# Mutating a minibinder against a VapC family toxin

The target is a VapC family toxin from a type II toxin-antitoxin system of Hymenobacter, and the sequence used may represent one domain of it.

Target sequence: MPYVVLDTNIVLAYVRGHQPVMQVFEAAYPPQQYDYIISVVTRAEMYVLARCNNWGPSKTDKMNELLNSYLQVRVDSEPLFEAYAQIDEFGQKNPNPLRATTARHMGKNDLWIAATANLYGAALATADKDFDHLANHFFPLTYVSS

Starting 70-residue minibinder: DDDDDDDAATRSFLRRNLRATFERLFQRGFISPQDYLRAISLIEEGRFYDASYFLNDLRYNNGFYLYLEP

Predicted starting complex, target first:
């Protein structure tokens, strides 16, 4: 059964019910054919977003329902650590053009998300360009735009 | 802006994804027929919090782990 990893911004779109993103994502990765995976770091990032947006109990319950509906991968295995280190090394040698000025390093959570996709043989779906330098080197990358 | 959120679209997805996920777990032999039928009942009743929590509990407490080697 193939896997697809959802970056945090895709999960956010689902919490908000943003149908343009949801429709594009599900057309590429139908839930009947793919297991949807998140890294545990994405759960943490969603908790931060909930606080930043001052979400009430109803929205927070919806967020937790969604997070629980995904397969969640922990950040606690030696193969995952190796994938993380390889991707970080690659990104330093092959920087994302969007960061070509001063911020050469990927965010740490983005590294864990990319490592998860690589380790589990999954595609990575995202709504931004933060992973473009990794495309087709470690995992298939799907940019979801609406 | 939270006012533009579409909760019905989110709930429709929850129904689709939870049903597909429990069906795959059952087909793979990770959950019993009784657990599968309980999950489907919760989903059909629109009790997505309960169904999602049941799924999460089954994964963590019964040892459903994603152990994939590259």
């Amino acid at each position: 059964m193939p896997y697809v990893v959802l970056d945090t911004n895709i999960v956010l779109a689902y919490v908000r019910g943003h149908q343009p993103v949801m429709q594009v994502f599900e057309a590429a990765y139908p839930p009947q054919q793919y297991d949807y995976i998140i890294s545990v770091v994405t759960r943490a990032e969603m908790y931060v977003l909930a606080r930043c947006n001052n979400w009430g109990p109803s929205k927070t319950d919806k967020m937790n329902e969604l997070l629980n509906s995904y397969l969640q991968v922990r950040v606690d295995s030696e193969p995952l650590f190796e994938a993380y280190a390889q991707i970080d090394e690659f990104g330093q040698k092959n920087p994302n053009p969007l960061r070509a000025t001063t911020a050469r390093h990927m965010g740490k959570n983005d590294l864990w998300i990319a490592a998860t996709a690589n380790l589990y043989g999954a595609a990575l779906a995202t709504a931004d360009k933060d992973f473009d330098h990794l495309a087709n080197h470690f995992f298939p990358l799907t940019y979801v735009s609406s | 802006d939270d006012d533009d959120d579409d909760d019905a679209a989110t709930r429709s997805f929850l129904r689709r994804n939870l049903r597909a996920t429990f069906e795959r777990l059952f087909q793979r032999g990770f959950i019993s027929p009784q657990d599968y039928l309980r999950a489907i009942s919760l989903i059909e009743e629109g009790r997505f919090y309960d169904a999602s929590y049941f799924l999460n509990d089954l994964r963590y407490n019964n040892g459903f782990y994603l152990y994939l080697e590259p």

The site combines helices, strands and loops. Target Tyr14, Tyr36, Leu66 and Tyr70 form a hydrophobic patch, Tyr3, Leu71 and Tyr120 offer further nonpolar surface, and Glu26, Asp35, Lys62 and Arg74 supply charges. The binder meets it with helices 1 and 3 and a C-terminal loop.

All structures and binding changes here come from computational prediction, not laboratory measurement. Each design is compared with its parent, the best design so far, and mutations are always in the binder.

## p.Arg59Trp/p.Tyr65Glu

Arg59, in helix 3, lies against target Leu71 and hydrogen-bonds to the target backbone at Asn68 and Tyr70. Binder Tyr65, in the loop, has no stable contact. Predicted binding is improved, and this design becomes the parent.

Trp59 keeps the Leu71 contact and bonds to the backbone of target Gln72, a residue that binder Tyr60 now touches. The new Glu65 stays free. An indole offers both a broad nonpolar face and a hydrogen-bond donor, which may suit this strand, although neither mutation is tested alone.

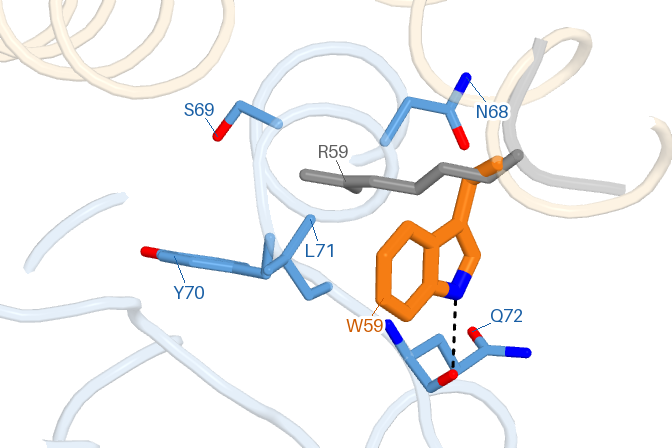
The p.Arg59Trp mutation beside target Asn68 to Gln72, with the old side chain gray, the new one orange and target residues blue. In every panel, a dashed line is a polar contact in that particular model; some don't hold up in repeat predictions, and the text doesn't count them.

## p.Phe13Leu/p.Asn17Tyr

In helix 1, Phe13 nestles among target Tyr14, Glu26, Tyr36, Leu66 and Tyr70, while Asn17 touches target Tyr36 and hydrogen-bonds to Ser69. Predicted affinity decreases sharply, so the parent stays.

Leu13 reaches target Pro31 but loses Tyr36, Leu66 and Tyr70. Tyr17 bonds to the target's Tyr36 backbone instead of Ser69. Leucine probably underfills the patch, though the bulkier neighbor may also contribute.

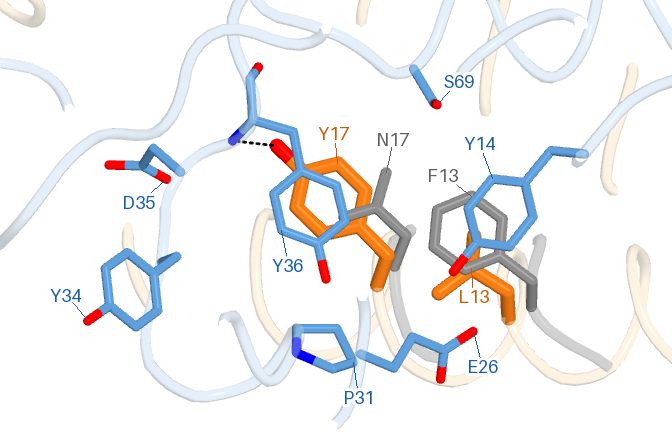
The p.Phe13Leu/p.Asn17Tyr pair with target Tyr14, Glu26, Pro31, Tyr36 and Ser69.

## p.Tyr49Lys/p.Glu69Gln

Tyr49, in helix 3, rests on target Glu65 and bonds to it through its own backbone. Loop residue Glu69 grazes target Tyr3. The pair is predicted to be neutral and is not kept.

Lys49 still touches target Glu65 without the hydrogen bond, while the Gln69 backbone gains one to target Tyr3. These changes may offset each other.

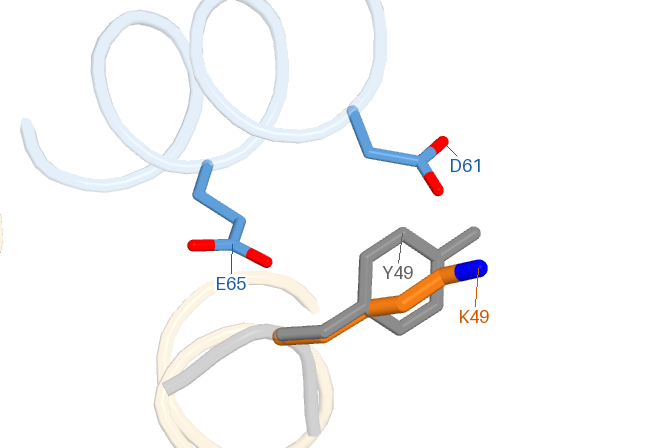
The p.Tyr49Lys mutation beside target Asp61 and Glu65.

## p.Asp5Val/p.Leu55Tyr

Asp5, in helix 1, touches target Arg16 and forms a salt bridge with Lys59. Leu55, in helix 3, sits against target Ser69. The predicted effect is strongly negative, and both mutations are dropped.

Val5 has no lasting contact. Tyr55 reaches target Ser69 and Leu71, but binder Trp59 loses its bond to target Gln72, and binder Tyr60 its contact there. Either the lost charge or crowding by the new ring could be responsible.

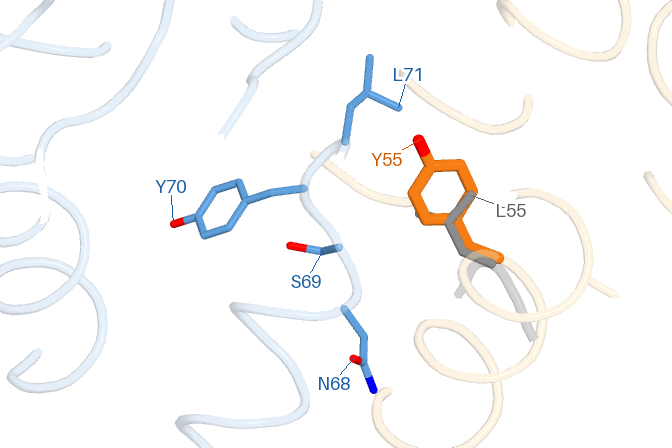
The p.Leu55Tyr mutation beside target Asn68 to Leu71.

## p.Leu14Asn/p.Thr21Tyr/p.Ser52Tyr

In helix 1, Leu14 covers target Glu65 and Leu66, and Thr21 brushes target Ser69 and Leu71. Ser52, in helix 3, fits against target Glu65 and Asn68. This design is far inferior by the score and is discarded.

The binder cannot be placed reliably, so its new contacts are unknown. Making a nonpolar contact polar while adding two large rings plausibly spoils the fit.

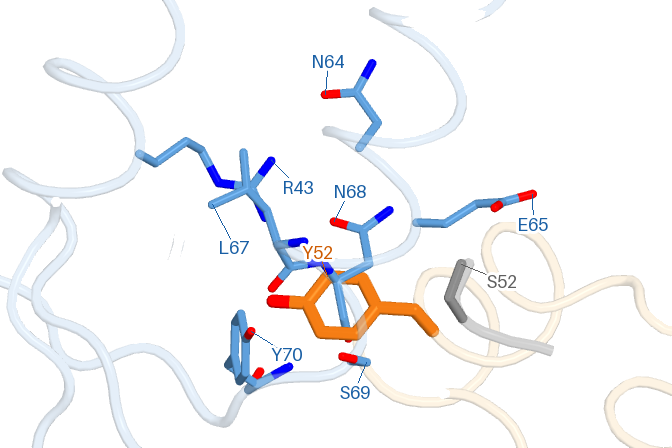
The p.Ser52Tyr mutation, overlaid on the parent's pose, near target Asn64, Glu65 and Asn68.

## p.Phe48Gln/p.Trp59Phe/p.Glu69Leu

Phe48, in helix 3, lightly touches target Glu65, as binder Glu69 does target Tyr3. Trp59 engages target Leu71 and the Gln72 backbone. Predicted binding is reduced, and the parent is retained.

Gln48 remains peripheral, and Leu69 meets target Tyr120. Phe59 keeps target Leu71 but lacks the indole NH needed for the backbone bond, which may explain part of the decline.

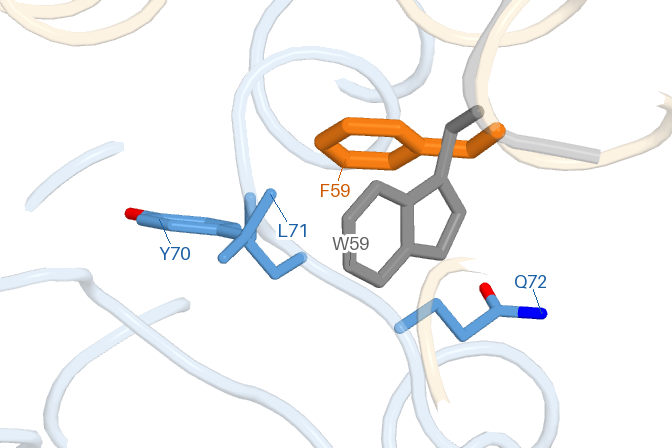
The p.Trp59Phe mutation with target Tyr70, Leu71 and Gln72.

## p.Leu55Ser/p.Pro70Ala

Leu55 contacts target Ser69, and the terminal Pro70 skims target Leu119 and Tyr120. Shortening both is predicted to be deleterious, so neither change is kept.

Neither new residue holds a contact, and binder Ser52 slips from target Glu65. Reduced nonpolar packing is a likely cause.

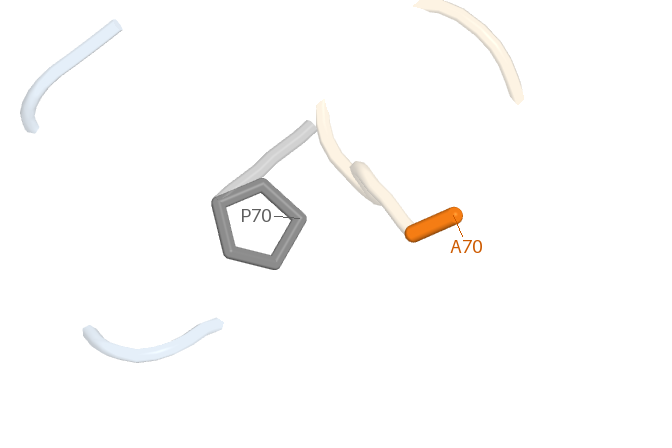
The p.Pro70Ala mutation, with the parent overlaid on the new pose and no target residue near enough to draw.

## p.Asp6His/p.Arg16Asn/p.Leu68Phe

In helix 1, Asp6 touches target Gly17 and hydrogen-bonds to target Gln19 and, backbone to backbone, target Arg16. The binder's own Arg16 pairs with target Glu26. Loop residue Leu68 lies on target Tyr3 and Tyr120. Predicted affinity decreases greatly, and the parent stands.

His6 engages only target Gly17, Asn16 loses the salt bridge, and Phe68 retains both tyrosines. The polar losses along helix 1 seem the likelier explanation.

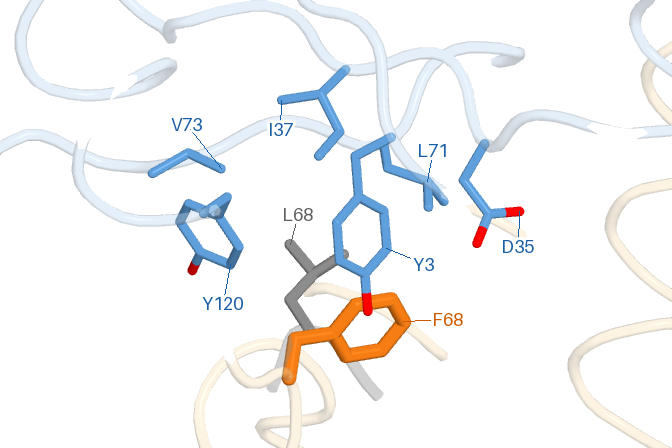
The p.Leu68Phe mutation among target Tyr3, Ile37, Leu71 and Tyr120.

## p.Arg28Pro/p.Glu69Arg

Arg28, late in helix 1, touches target Met1, while Glu69 just reaches target Tyr3. Predicted binding is essentially unchanged, and the pair is not adopted.

Pro28 gives up its contact, and the Arg69 backbone bonds to target Tyr3. The Met1 contact appears to matter little.

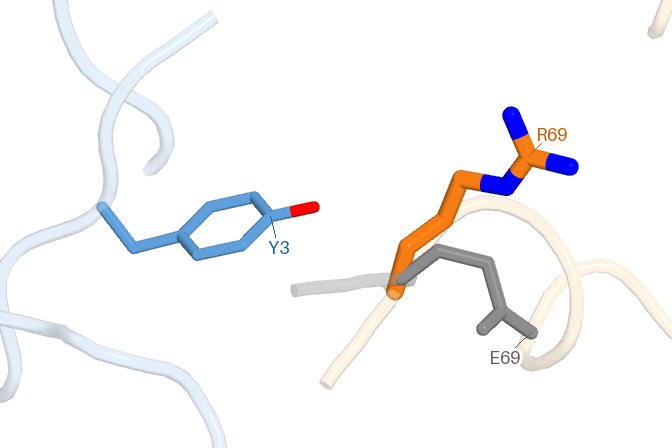
The p.Glu69Arg mutation beside target Tyr3.

## p.Thr10Val/p.Arg28Lys/p.Glu69Leu

Thr10, in helix 1, bonds to the target backbone at Tyr14 and Gly17 and touches Lys62 and Leu66. Arg28 meets target Met1, and Glu69 grazes target Tyr3. The predicted effect is about neutral, leaving the parent in place.

Val10 lies against target Met22 and Leu66, while Lys28 and Leu69 make little or no contact. Nonpolar packing may compensate for the missing hydroxyl.

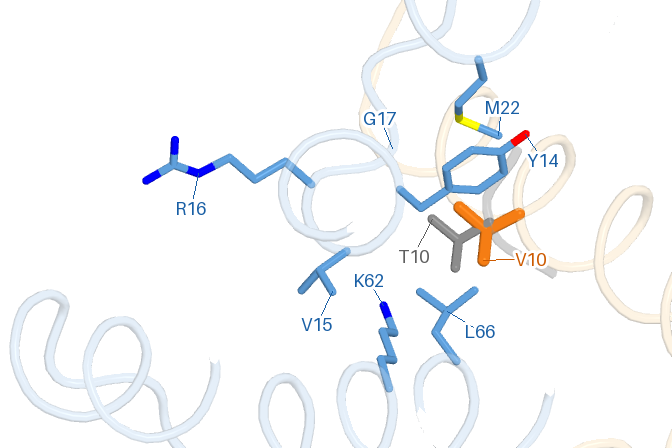
The p.Thr10Val mutation with target Tyr14, Gly17, Met22, Lys62 and Leu66.

## p.Asp2Ser/p.Tyr49Met/p.Leu68Gln

Asp2, in helix 1, forms a salt bridge with target Lys59. Tyr49 engages target Glu65, and Leu68 covers target Tyr3 and Tyr120. The combination is predicted to be highly deleterious and is set aside.

Met49 spreads over target Asn64, Glu65 and Asn68, but Ser2 and Gln68 both disengage. Polar glutamine probably suits the two tyrosines poorly, and the lost salt bridge may add to the cost.

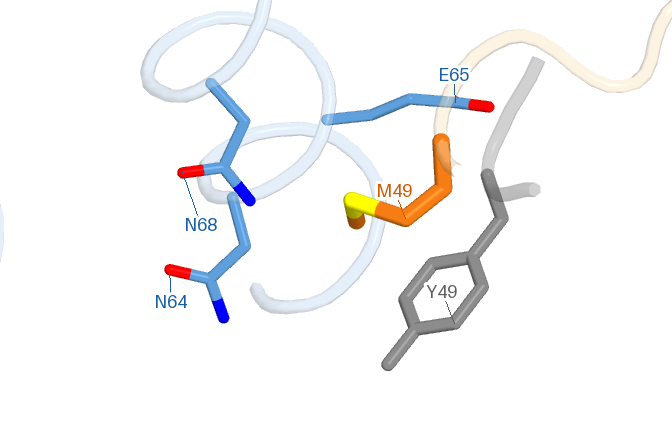
The p.Tyr49Met mutation beside target Asn64, Glu65 and Asn68.

## p.Asp4Glu/p.Asp6Val/p.Phe13Leu

In helix 1, Asp4 has no regular partner, Asp6 engages target Arg16, Gly17 and Gln19, and Phe13 fills the hydrophobic patch. Predicted binding is greatly reduced, so the parent remains.

No dependable arrangement of the complex emerges. Both designs containing Leu13 fare badly, suggesting that the ring matters, although neither isolates it.

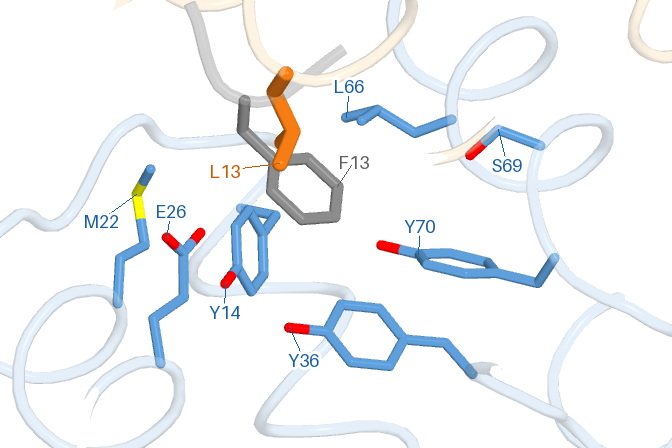
The p.Phe13Leu mutation among target Tyr14, Glu26, Tyr36, Leu66 and Tyr70.

## p.Thr10Val/p.Asn56Ala/p.Phe64Leu

Thr10 bonds to the target backbone at Tyr14 and Gly17. Asn56, in helix 3, touches target Asn68, and loop residue Phe64 has no stable contact. Predicted affinity increases, and all three mutations are carried forward.

Val10 contacts target Met22, Lys62 and Leu66, Ala56 keeps target Asn68, and Leu64 stays free. Valine may suit these surroundings, and alanine may stabilize the helix. Because Val10 also appears in a neutral design, the gain cannot be assigned to it alone.

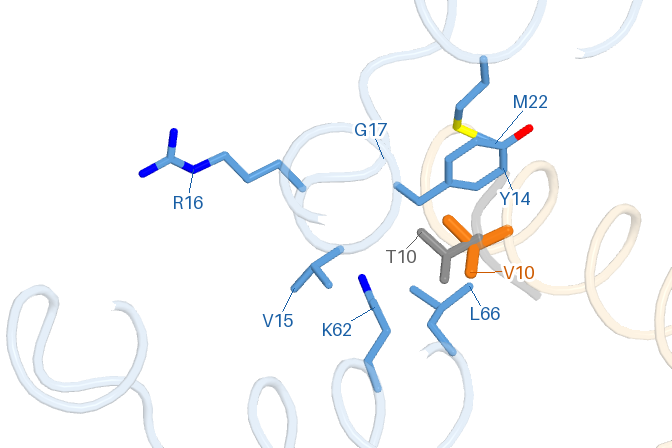
The p.Thr10Val mutation near target Tyr14, Gly17, Met22, Lys62 and Leu66.

## p.Phe13Tyr/p.Asn17Asp

Phe13 occupies the hydrophobic patch, while Asn17 now touches target Pro31 and Tyr36 and bonds to the Ser69 backbone. The design is far inferior to its parent by the score and is not kept.

Tyr13 loses target Tyr70, and Asp17 retains only target Pro31. Burying a hydroxyl may be costly, and aspartate cannot replace asparagine as a hydrogen-bond donor.

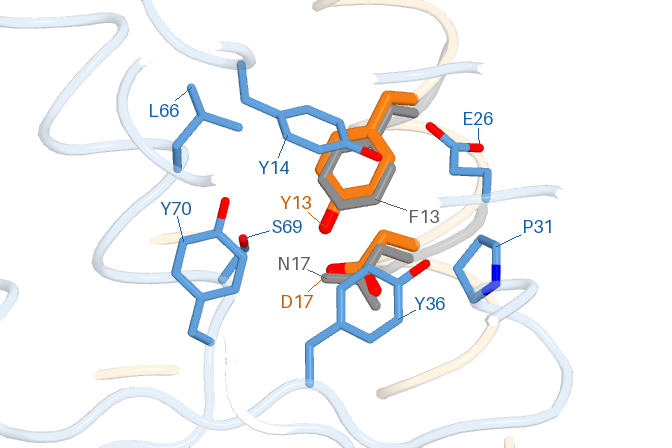
The p.Phe13Tyr/p.Asn17Asp pair with target Tyr14, Pro31, Tyr36, Ser69 and Tyr70.

## p.Asp6Glu/p.Tyr53Ala/p.Tyr60Phe

Asp6 touches target Gly17 and bonds to Gln19. In helix 3, Tyr53 rests on target Asn64, and Tyr60 contacts and hydrogen-bonds to target Gln72. The predicted effect is positive, making this the new parent.

Glu6 keeps only target Gly17, Ala53 brushes target Asn68, and Phe60 lies against target Gln72 and Arg74. An aromatic ring beside arginine may help, but with several interactions lost, the contacts do not fully explain the gain.

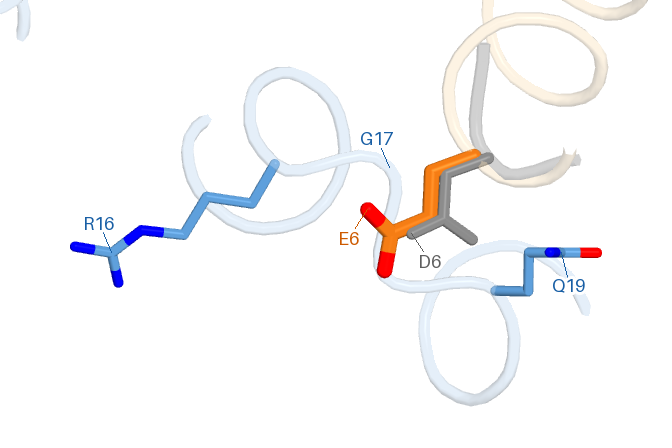
The p.Asp6Glu mutation beside target Arg16, Gly17 and Gln19.

## p.Ala53Ser/p.Leu68Met/p.Pro70Leu

Ala53 lightly touches target Asn68. Leu68 contacts target Tyr3, Ile37 and Tyr120, and Pro70 meets target Leu119 and Tyr120. Predicted binding is reduced, and the mutations are dropped.

All three positions keep their partners, although binder Glu65 no longer lies against target Arg74. The contacts explain little here; greater flexibility in the loop is one possibility.

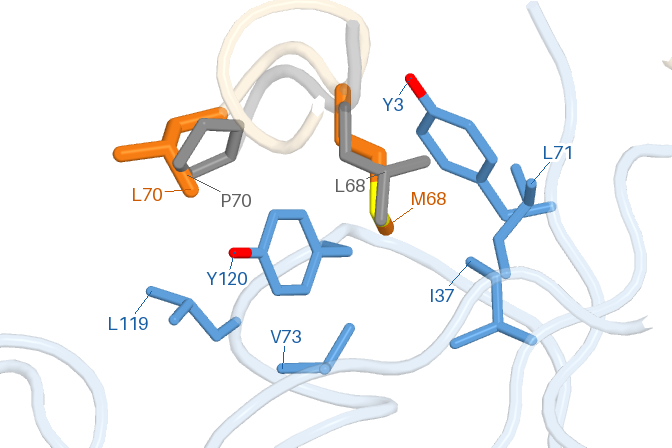
The p.Leu68Met/p.Pro70Leu pair with target Tyr3, Ile37, Leu119 and Tyr120.

## The resulting design

The best design carries p.Asp6Glu/p.Thr10Val/p.Tyr53Ala/p.Asn56Ala/p.Arg59Trp/p.Tyr60Phe/p.Phe64Leu/p.Tyr65Glu. Its predicted binding is greatly improved over the start, and its interface is modelled with confidence.

Final sequence: DDDDDEDAAVRSFLRRNLRATFERLFQRGFISPQDYLRAISLIEEGRFYDASAFLADLWFNNGLELYLEP

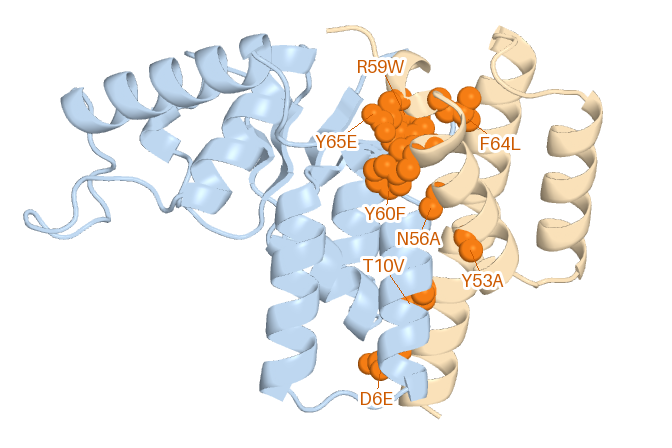
The final complex, with the target pale blue, the binder pale orange and side chains that differ from the start as orange spheres.

## What this target wants from a binder

Because mutations always come in groups, preferences at single positions are inferences. In helix 1, the predictions favor phenylalanine at 13 in the hydrophobic patch, flanked by nonpolar Val10 and Leu14, with Asn17 donating a hydrogen bond to the target backbone. Binder Arg16 and Arg24 complement target Glu26 and Asp35.

In helix 3, they favor small residues at 52, 53 and 56, leucine at 55, tryptophan at 59 for target Leu71 and the Gln72 backbone, and phenylalanine at 60. In the loop, they favor Leu68 and Pro70 against the nonpolar surface around target Tyr120, with binder Glu65 pairing with target Arg74. Binder positions 28 and 69 appear tolerant.

The predictions disfavor designs that shrink or hydroxylate binder Phe13, put tyrosine or aspartate at 17, add bulky rings at 21, 52 or 55, make 14, 55 or 68 polar, or remove the charges at 2, 5, 6 or 16.